# Reading the interface between a minibinder and an Rrf2 family regulator

The target is an Rrf2 family transcriptional regulator, or possibly one domain of it. The site combines helices and a connecting loop near its N terminus with a helical stretch near its C terminus.

Target sequence: MKYSLQLSDAIHILAYIHIFQGTDLLSSDMIASSIETNPTNVRKIMSQLKKADLIHTTSGKPTPVLAKAPENINLLEIYRSIEGNTNLIQVDPKTNPNCVVGANIQEVLAATYSRLQKKVEEEMTVITLDGLIKQIALSEKEKRPENQPLVEKFL

Starting binder, 73 residues: SEFSEEFRELAKDPELFVRLVMLMLGMPPESFEELLRVYRELRRQNGGRPLSDANIREFIRRAFEYHKRRKAQ

Backbone model:
């Protein structure tokens, strides 16, 4: 099984942009500092988000903005911007076709994994960026209540 | 035309603004006193008046440079 931190980083970038819009200081360096990754990785993901029409940017200016309201951005859109149409679970492409199991298991698992993928995608469609940002705000309130004056103004 | 009115209003309060910038940049709490010193220096250079947009940009630039230097160590 492969997993990618790029989906997590994409969600982080989108949340950061929304929470701190209007500050004009949303450079790839500053976003990368928040994630603890390099600015090149942030620029790569931002390019994917822009191509998917999830953010708008202005050349040469650190002023990215969400292309639509966070309640209208769902997890499936973010996933697709990073992974395209790939499934989360892959069938092994190499099995022995002379064995009764190896001859048939790929087709059987493909059907099973397709049903699982459909369920995951249905759930991703109802999970919104707005909902995730609200959960971030609640978690911050519990962990660091002294930040409430700041969080309430941006959330 | 870059800063929201909410951001400019927060910039008038030294302690809240320093904490906001620290949250933006992910800076540790021990950075507070140094950043507050930088803020007050800029405020004094502006005759004690609220920071201009240029002052705010300079504060954030110095805060981020400070953060990068400490991370490099």
């Amino acid at each position: 099984m492969k997993y990618s931190l790029q989906l997590s980083d994409a969600i982080h970038i989108l949340a950061y942009i929304h929470i701190f819009q209007g500050t004009d200081l949303l450079s790839s360096d500053m976003i990368a500092s928040s994630i603890e990754t390099n600015p090149t990785n942030v620029r790569k993901i931002m390019s994917q988000l822009k191509k998917a029409d999830l953010i708008h940017t202005t050349s040469g200016k650190p002023t990215p903005v969400l292309a639509k309201a966070p309640e209208n951005i769902n997890l499936l859109e973010i996933y697709r911007s990073i992974e395209g149409n790939t499934n989360l679970i892959q069938v092994d492409p190499k099995t022995n076709p002379n064995c009764v199991v190896g001859a048939n298991i790929q087709e059987v698992l493909a059907a099973t994994y397709s049903r699982l993928q459909k369920k995951v995608e249905e759930e991703m469609t109802v999970i919104t960026l707005d909902g995730l940002i609200k959960q971030i705000a609640l978690s911050e309130k519990e962990k660091r209540p002294e930040n409430q004056p700041l969080v309430e103004k941006f959330l | 035309s870059e800063f929201s009115e909410e951001f400019r209003e927060l910039a008038k309060d030294p302690e809240l603004f320093v904490r906001l910038v620290m949250l933006m940049l992910g800076m540790p709490p021990e950075s507070f006193e140094e950043l507050l010193r930088v803020y007050r220096e800029l405020r004094r250079q502006n005759g004690g008046r609220p920071l201009s947009d240029a002052n705010i940009r300079e504060f954030i630039r110095r805060a981020f440079e400070y953060h990068k230097r400490r991370k490099a160590q």

All structures and binding outcomes here come from computation, and none has been measured.

At the start, the binder's N-terminal loop lies along target G22, T23 and D24. Its helices 1 and 2 face target F20, T23 and the region around L150, while helix 4 meets target L25, D29, M30 and S33. Edits always name binder residues, and each step is made on the current lead, the best design so far.

## Helices 2 and 4

Q: Following L23→K, how does the binder compare with the starting design?

A: It is predicted to bind worse. Binder L23, in helix 2, rests against target N147 and L150. The lysine variant cannot be placed on the target with confidence, so its contacts are unknown, but a charge is plausibly unwelcome against a leucine. The starting design remains the current lead.

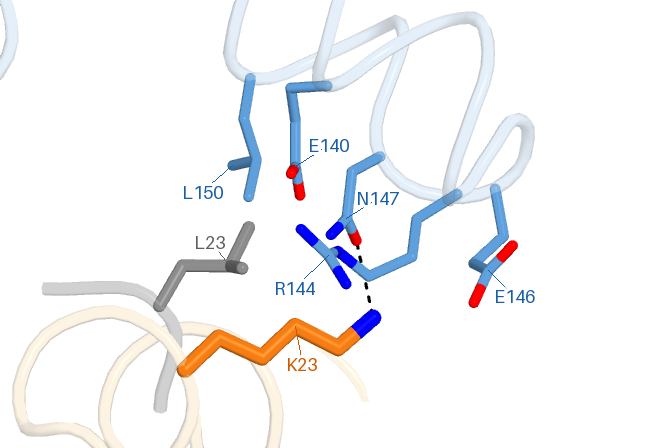
L23→K, with the old side chain in gray, the new one in orange and target residues, including N147 and L150, in blue. The close-ups each come from a single predicted structure, whose polar contacts are dashed; some don't hold up in repeat predictions, and the text doesn't count them.

Q: Does L20→F reduce the binder's affinity for the target?

A: No, predicted affinity rises greatly. The helix 2 leucine touches target F20, L150 and F154; phenylalanine keeps F20 and L150 and trades F154 for T23. Binder L10 also reaches target L150, although the backbone of binder L25 loses its hydrogen bond to target S33. The broader aromatic ring probably fills this largely nonpolar patch better. This design becomes the current lead.

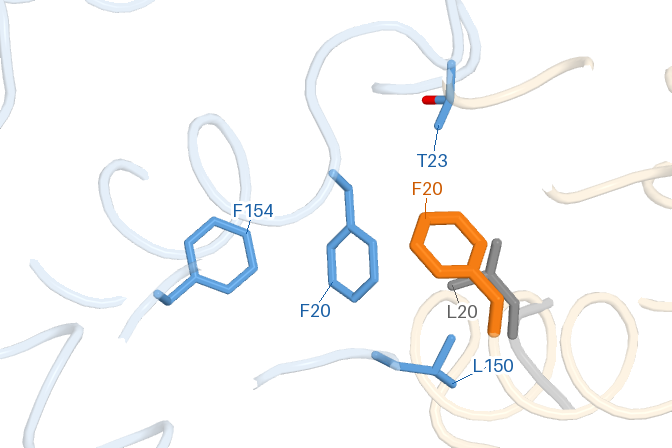
L20→F with target F20, T23, L150 and F154.

Q: Does I56→M damage binding?

A: It doesn't; modelled binding is about the same. Neither isoleucine nor methionine at this helix 4 position stays in contact with the target, which fits the lack of effect. The edit is not kept.

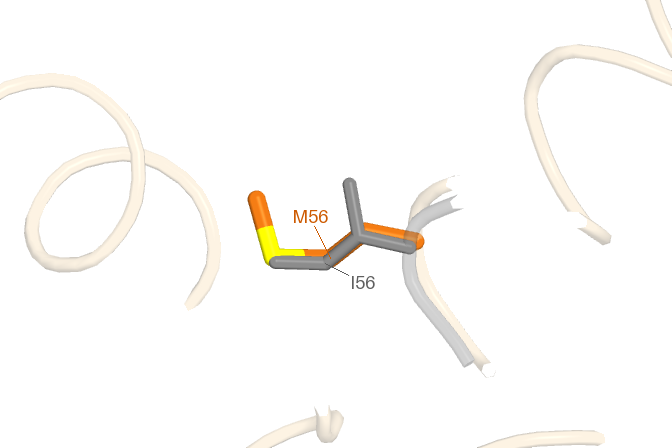
I56→M, with no target residue near enough to draw.

## The N-terminal segment, helix 2 and the loop beyond

Q: Is the effect of S4→Y + M24→Y on affinity positive, negative or null?

A: Strongly negative, by prediction. Binder S4 sits against target G22, joined by a hydrogen bond between their backbones, whereas Y4 has no lasting contact. In helix 2, binder Y24 keeps the backbone bond to target Y16 and the contacts with target F20 and L25. It leaves target T23, presses against Y16 and M30, and bonds to the backbone of target L25. The lost loop anchor, the added bulk or both could be responsible. Neither edit is kept.

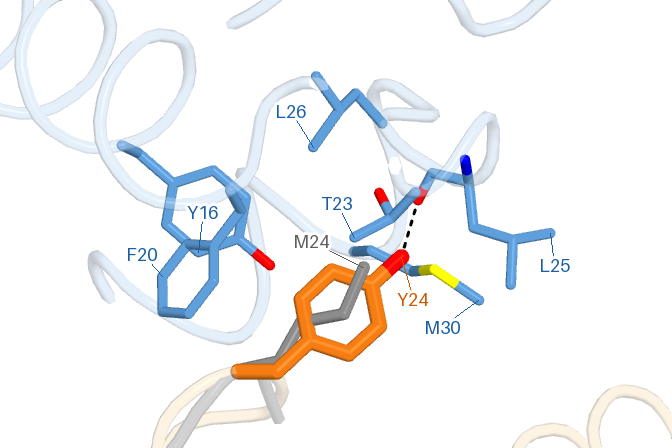
M24→Y with target Y16, F20, T23, L25 and M30.

Q: Would you expect L10→W + L16→M to destabilise the complex?

A: Yes, the complex is predicted to be much less stable. In helix 1, tryptophan adds target P149 to the L150 contact that binder L10 makes. In helix 2, binder L16 covers both of those target residues, but methionine only grazes L150. The large ring may intrude on that space, or the flexible methionine may fit loosely; the step cannot separate the two. The current lead stands.

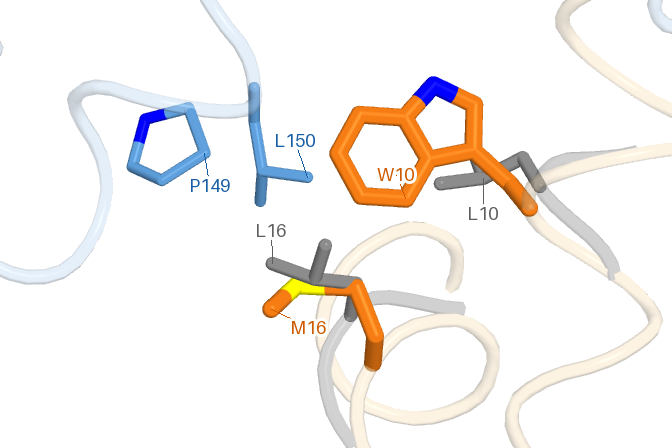
L10→W + L16→M with target P149 and L150.

Q: After S1→E + L16→F, how does the binder compare with the current lead?

A: It is predicted to bind far worse. Binder S1, at the tip of the chain, only brushes target D24, K61 and P62, and glutamate finds no steady partner. Binder F16 meets target P149 and L150 as leucine does, but binder L10 loses target L150, while binder M24 gains packing with target Y16. The ring may be nudging its neighbours, though this pair alone cannot assign blame. Both edits are dropped.

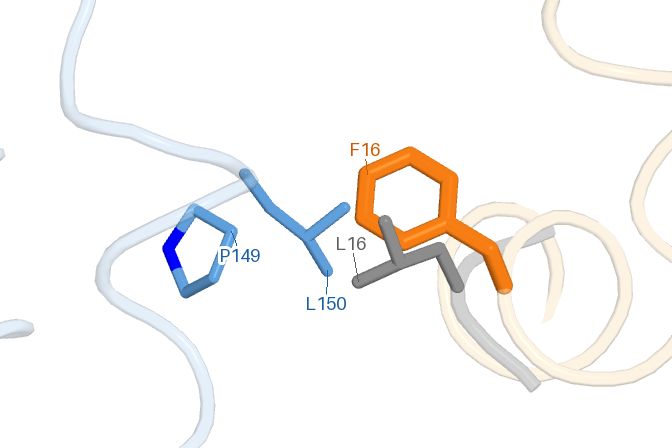
L16→F with target P149 and L150.

Q: Does P28→K lower affinity?

A: No, computed affinity seems steady. This position lies in the loop after helix 2, where neither proline nor lysine holds any contact with the target. The current lead is unchanged.

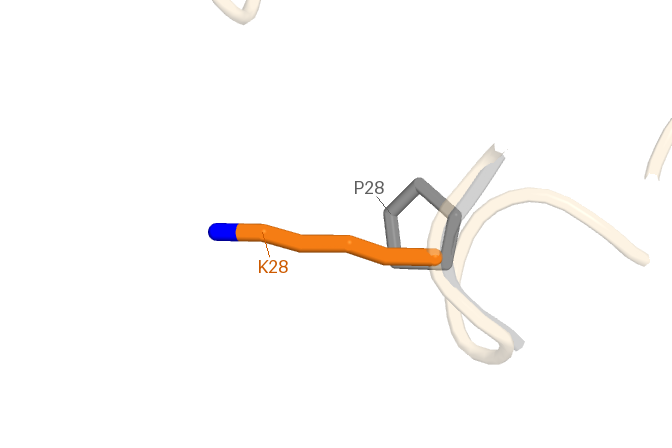
P28→K, with no target residue close enough to show.

Q: Does L16→F on its own damage binding?

A: It does; predicted binding suffers badly, so this edit needs no help from S1→E to do harm. The ring still lies against target P149 and L150, but packing is lost between binder S4 and target G22 and between binder R19 and target E146. A reasonable inference is that leucine's shape lets the rest of the binder seat properly. Leucine stays.

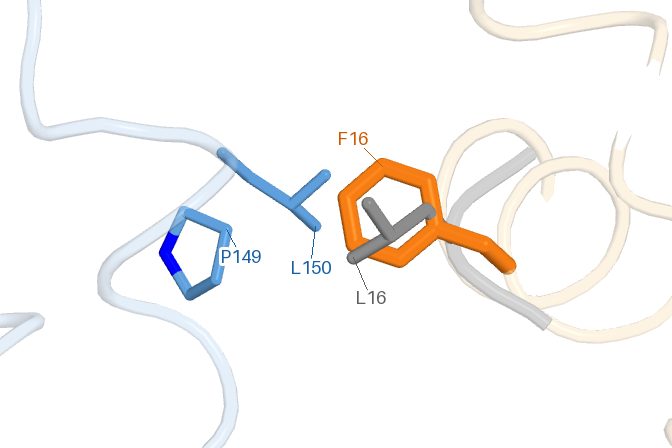
L16→F beside target P149 and L150.

Q: Is the effect of E2→Y + M24→R on affinity positive, negative or null?

A: The predicted effect is strongly negative. Binder E2 only skims target G22 and D24, while Y2 reaches target L25, K61 and T63 and hydrogen bonds to K61. Binder R24 retains target Y16 and F20 but replaces methionine's packing against target T23 and L25 with bonds to their backbones. Binder S4 and R19 again lose their packing. Burying arginine may cost more than the new bonds repay, but neither edit is isolated, and neither is kept.

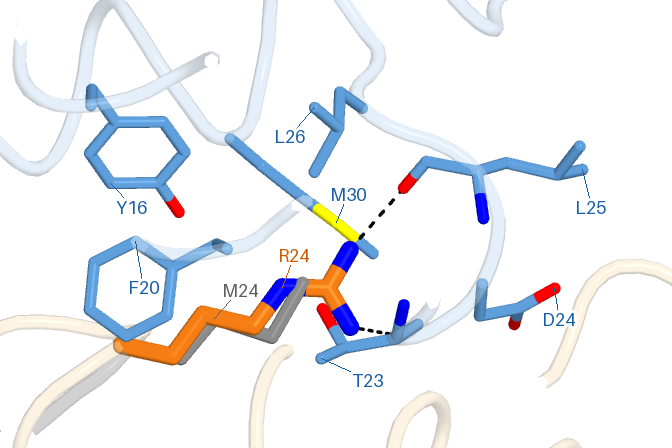
M24→R with target Y16, F20, T23 and L25.

## Helix 1 and the N-terminal loop

Q: Would you expect E6→Y to destabilise the complex?

A: No, modelled stability stays about the same. Binder E6, in helix 1, forms a salt bridge with target K153, and tyrosine leans against that lysine instead. Exposed salt bridges are often worth little, so the exchange may be an even one. The current lead keeps glutamate.

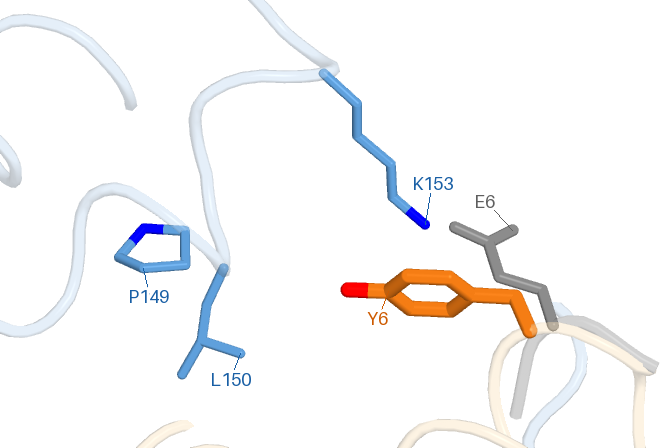
E6→Y with target P149, L150 and K153.

Q: Following E2→R, how does the binder compare with the current lead?

A: It is predicted to bind comparably. Glutamate's faint contacts with target G22 and D24 give way to a backbone hydrogen bond to D24. A positive charge near an aspartate looks attractive, but no salt bridge appears, perhaps because this end of the chain is mobile. The edit is set aside.

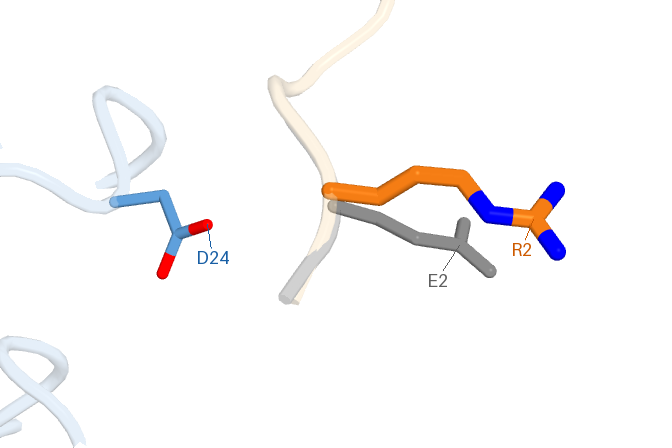
E2→R with target D24.

Q: Does F3→L + I56→M reduce affinity?

A: No, predicted affinity increases. In the N-terminal loop, binder L3 keeps phenylalanine's contacts with target T23 and D24 but releases target L25, which binder R57 now touches. Binder K68 gains a salt bridge with target D29, and binder M56 still has no steady partner. Since I56→M alone makes little difference, F3→L is the likelier cause, perhaps by leaving room for helix 4. Both edits enter the current lead.

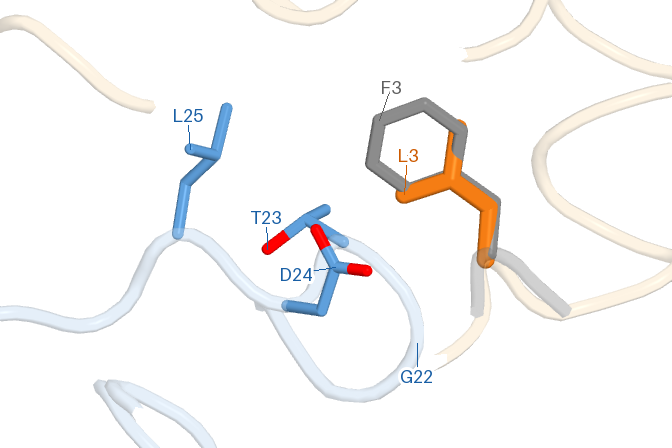
F3→L with target G22, T23, D24 and L25.

Q: Does E2→K harm binding?

A: It doesn't; computed binding holds steady. Like glutamate, lysine hardly reaches target D24, and binder L3 loses its own contact with that residue. As with arginine, reversing the charge at this loosely engaged position brings no clear benefit, and glutamate stays.

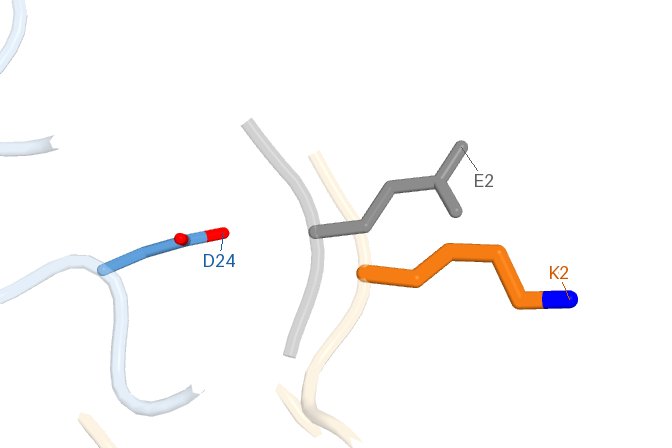
E2→K with target D24.

Q: Is the effect of E2→D + L3→F on affinity positive, negative or null?

A: Negative, and by a wide predicted margin. Local contacts do not explain it: binder D2 still skims target G22 and D24, and binder F3 still meets target T23 and D24. Farther away, binder E6, L10 and F20 gain target F154, while binder S4 loses packing with target G22, E6 its salt bridge to target K153, and L16 its contact with target P149. This suggests a shifted pose and fits a preference for leucine at position 3, though E2→D may contribute. Both edits are dropped.

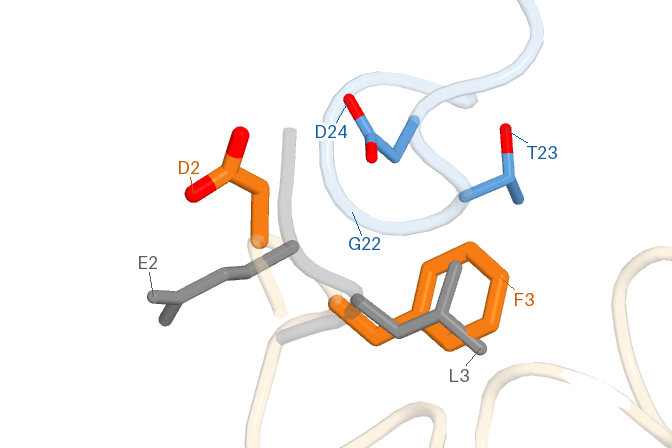
E2→D + L3→F with target G22, T23 and D24.

## The ends of the site and the target loop

Q: Would you expect R19→M to destabilise the complex?

A: Yes, a large loss of stability is predicted. In helix 2, both arginine and methionine lie against target E146, and binder I60 even gains target M30, so packing does not account for the result. The likely cost is the removal of a positive, hydrogen-bonding group beside an acidic residue. Arginine stays.

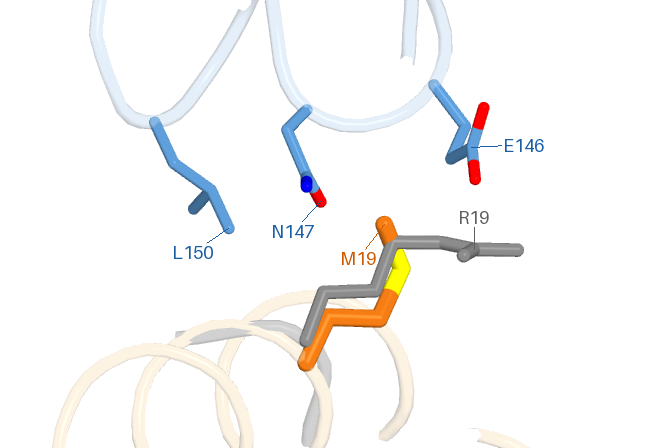
R19→M with target E146, N147 and L150.

Q: With R19→K + R57→E, how does the binder compare with the current lead?

A: It is predicted to bind far worse. Binder K19 keeps the charge but leaves target E146 and only brushes L150, which binder L10 no longer contacts. In helix 4, binder E57 still touches target L25, but it puts a negative charge beside target D24 where arginine forms a salt bridge. Repulsion and lysine's shorter reach are both plausible causes. Neither edit is carried forward.

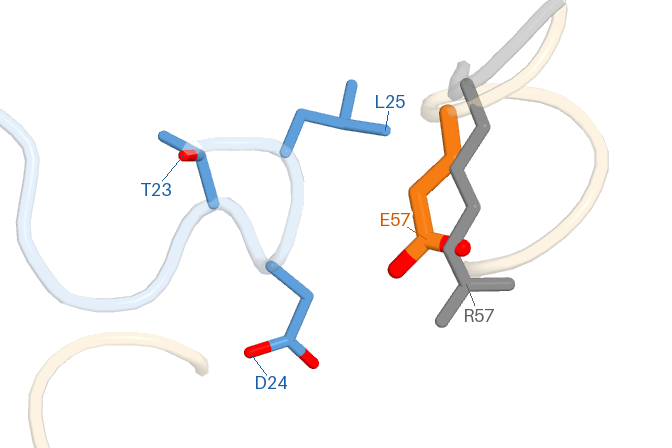
R57→E with target T23, D24 and L25.

Q: Does L3→I + F64→E reduce affinity?

A: Yes, modelled affinity decreases. Binder L3 rests on target T23 and D24, whereas isoleucine, which branches nearer the backbone, makes only glancing contact with that loop. In helix 4, binder F64 spans target D29, M30 and S33, but glutamate scarcely reaches M30. Binder M24 gains target M30, while binder K68 loses its salt bridge to target D29. Both edits thin the packing, so either could be responsible. The current lead stands.

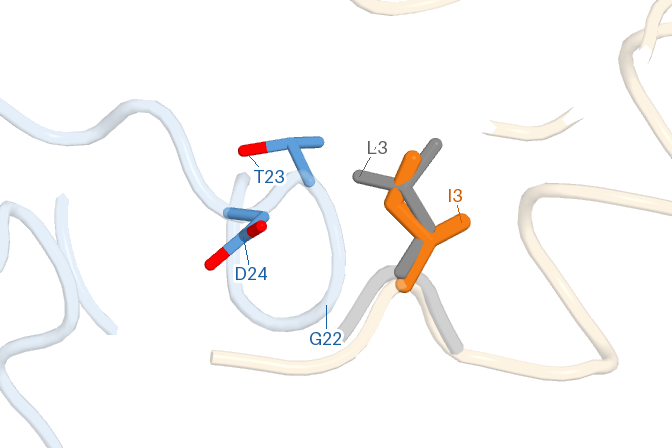
L3→I with target G22, T23 and D24.

Q: Does M24→G damage binding?

A: It doesn't; predicted binding improves. Glycine gives up methionine's contacts with target F20, T23 and L25 but keeps the backbone bond to target Y16. Binder L25 now meets target L25 and regains its backbone bond to target S33. Binder R57 shifts its packing from target L25 to D24, and the bridge from binder K68 to target D29 is lost. Removing the side chain may let this end of helix 2 settle closer. The edit joins the current lead.

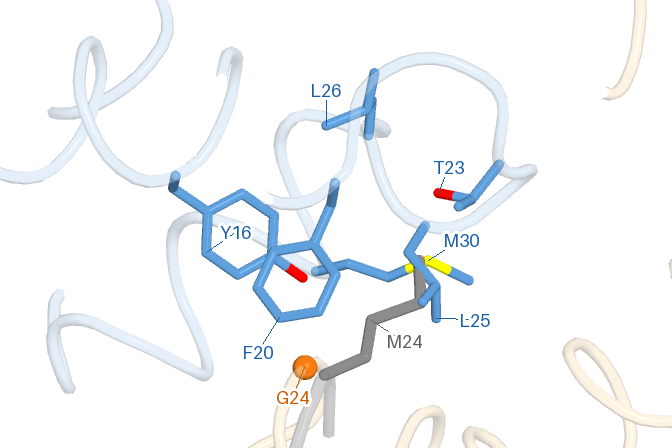
M24→G with target Y16, F20, T23, L25 and M30.

## The whole interface

The best design carries F3→L + L20→F + M24→G + I56→M and is predicted to bind far better than the starting binder, with a confidently modelled interface.

Final binder: SELSEEFRELAKDPELFVRFVMLGLGMPPESFEELLRVYRELRRQNGGRPLSDANMREFIRRAFEYHKRRKAQ

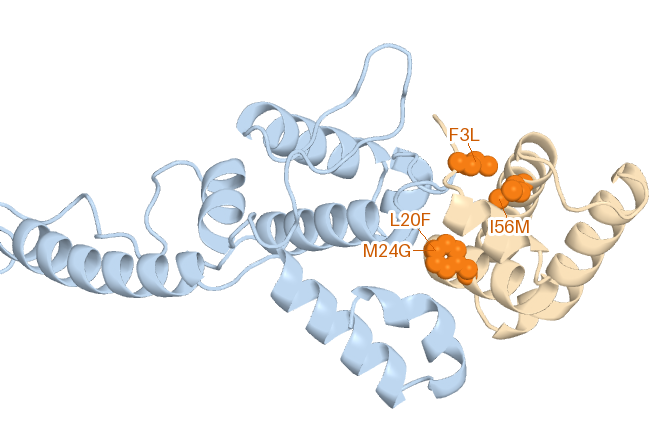
The final complex, with the target in pale blue, the binder in pale orange and side chains that differ from the start as orange spheres.

The predictions favor a nonpolar face on binder helix 2, with size matched to position. It wants phenylalanine at 20 against target F20, T23 and L150, leucine at 16 against target P149 and L150, and leucine at 23 beside target N147. Glycine is favored at 24, where the backbone bonds to target Y16, next to a leucine at 25 that meets target L25 and M30.

Around this centre, the favored binder has leucine at 3 on the target loop, a backbone bond from S4 to target G22, and nonpolar support from F7, L10, I60 and F64. Arginines at 19 and 57 face target E146 and D24. The evidence for positions 3, 4, 57 and 64 comes from paired edits and is less certain, while positions 7, 25 and 60 are judged from contacts alone. Positions 2, 6, 28 and 56 tolerate the single edits tried.

The predictions argue against lysine at 23, phenylalanine at 16 and methionine at 19, and more tentatively against bulky side chains at 24 and acidic ones facing target D24 or D29. They favor side chains that let the whole binder seat well over those that merely add local contacts.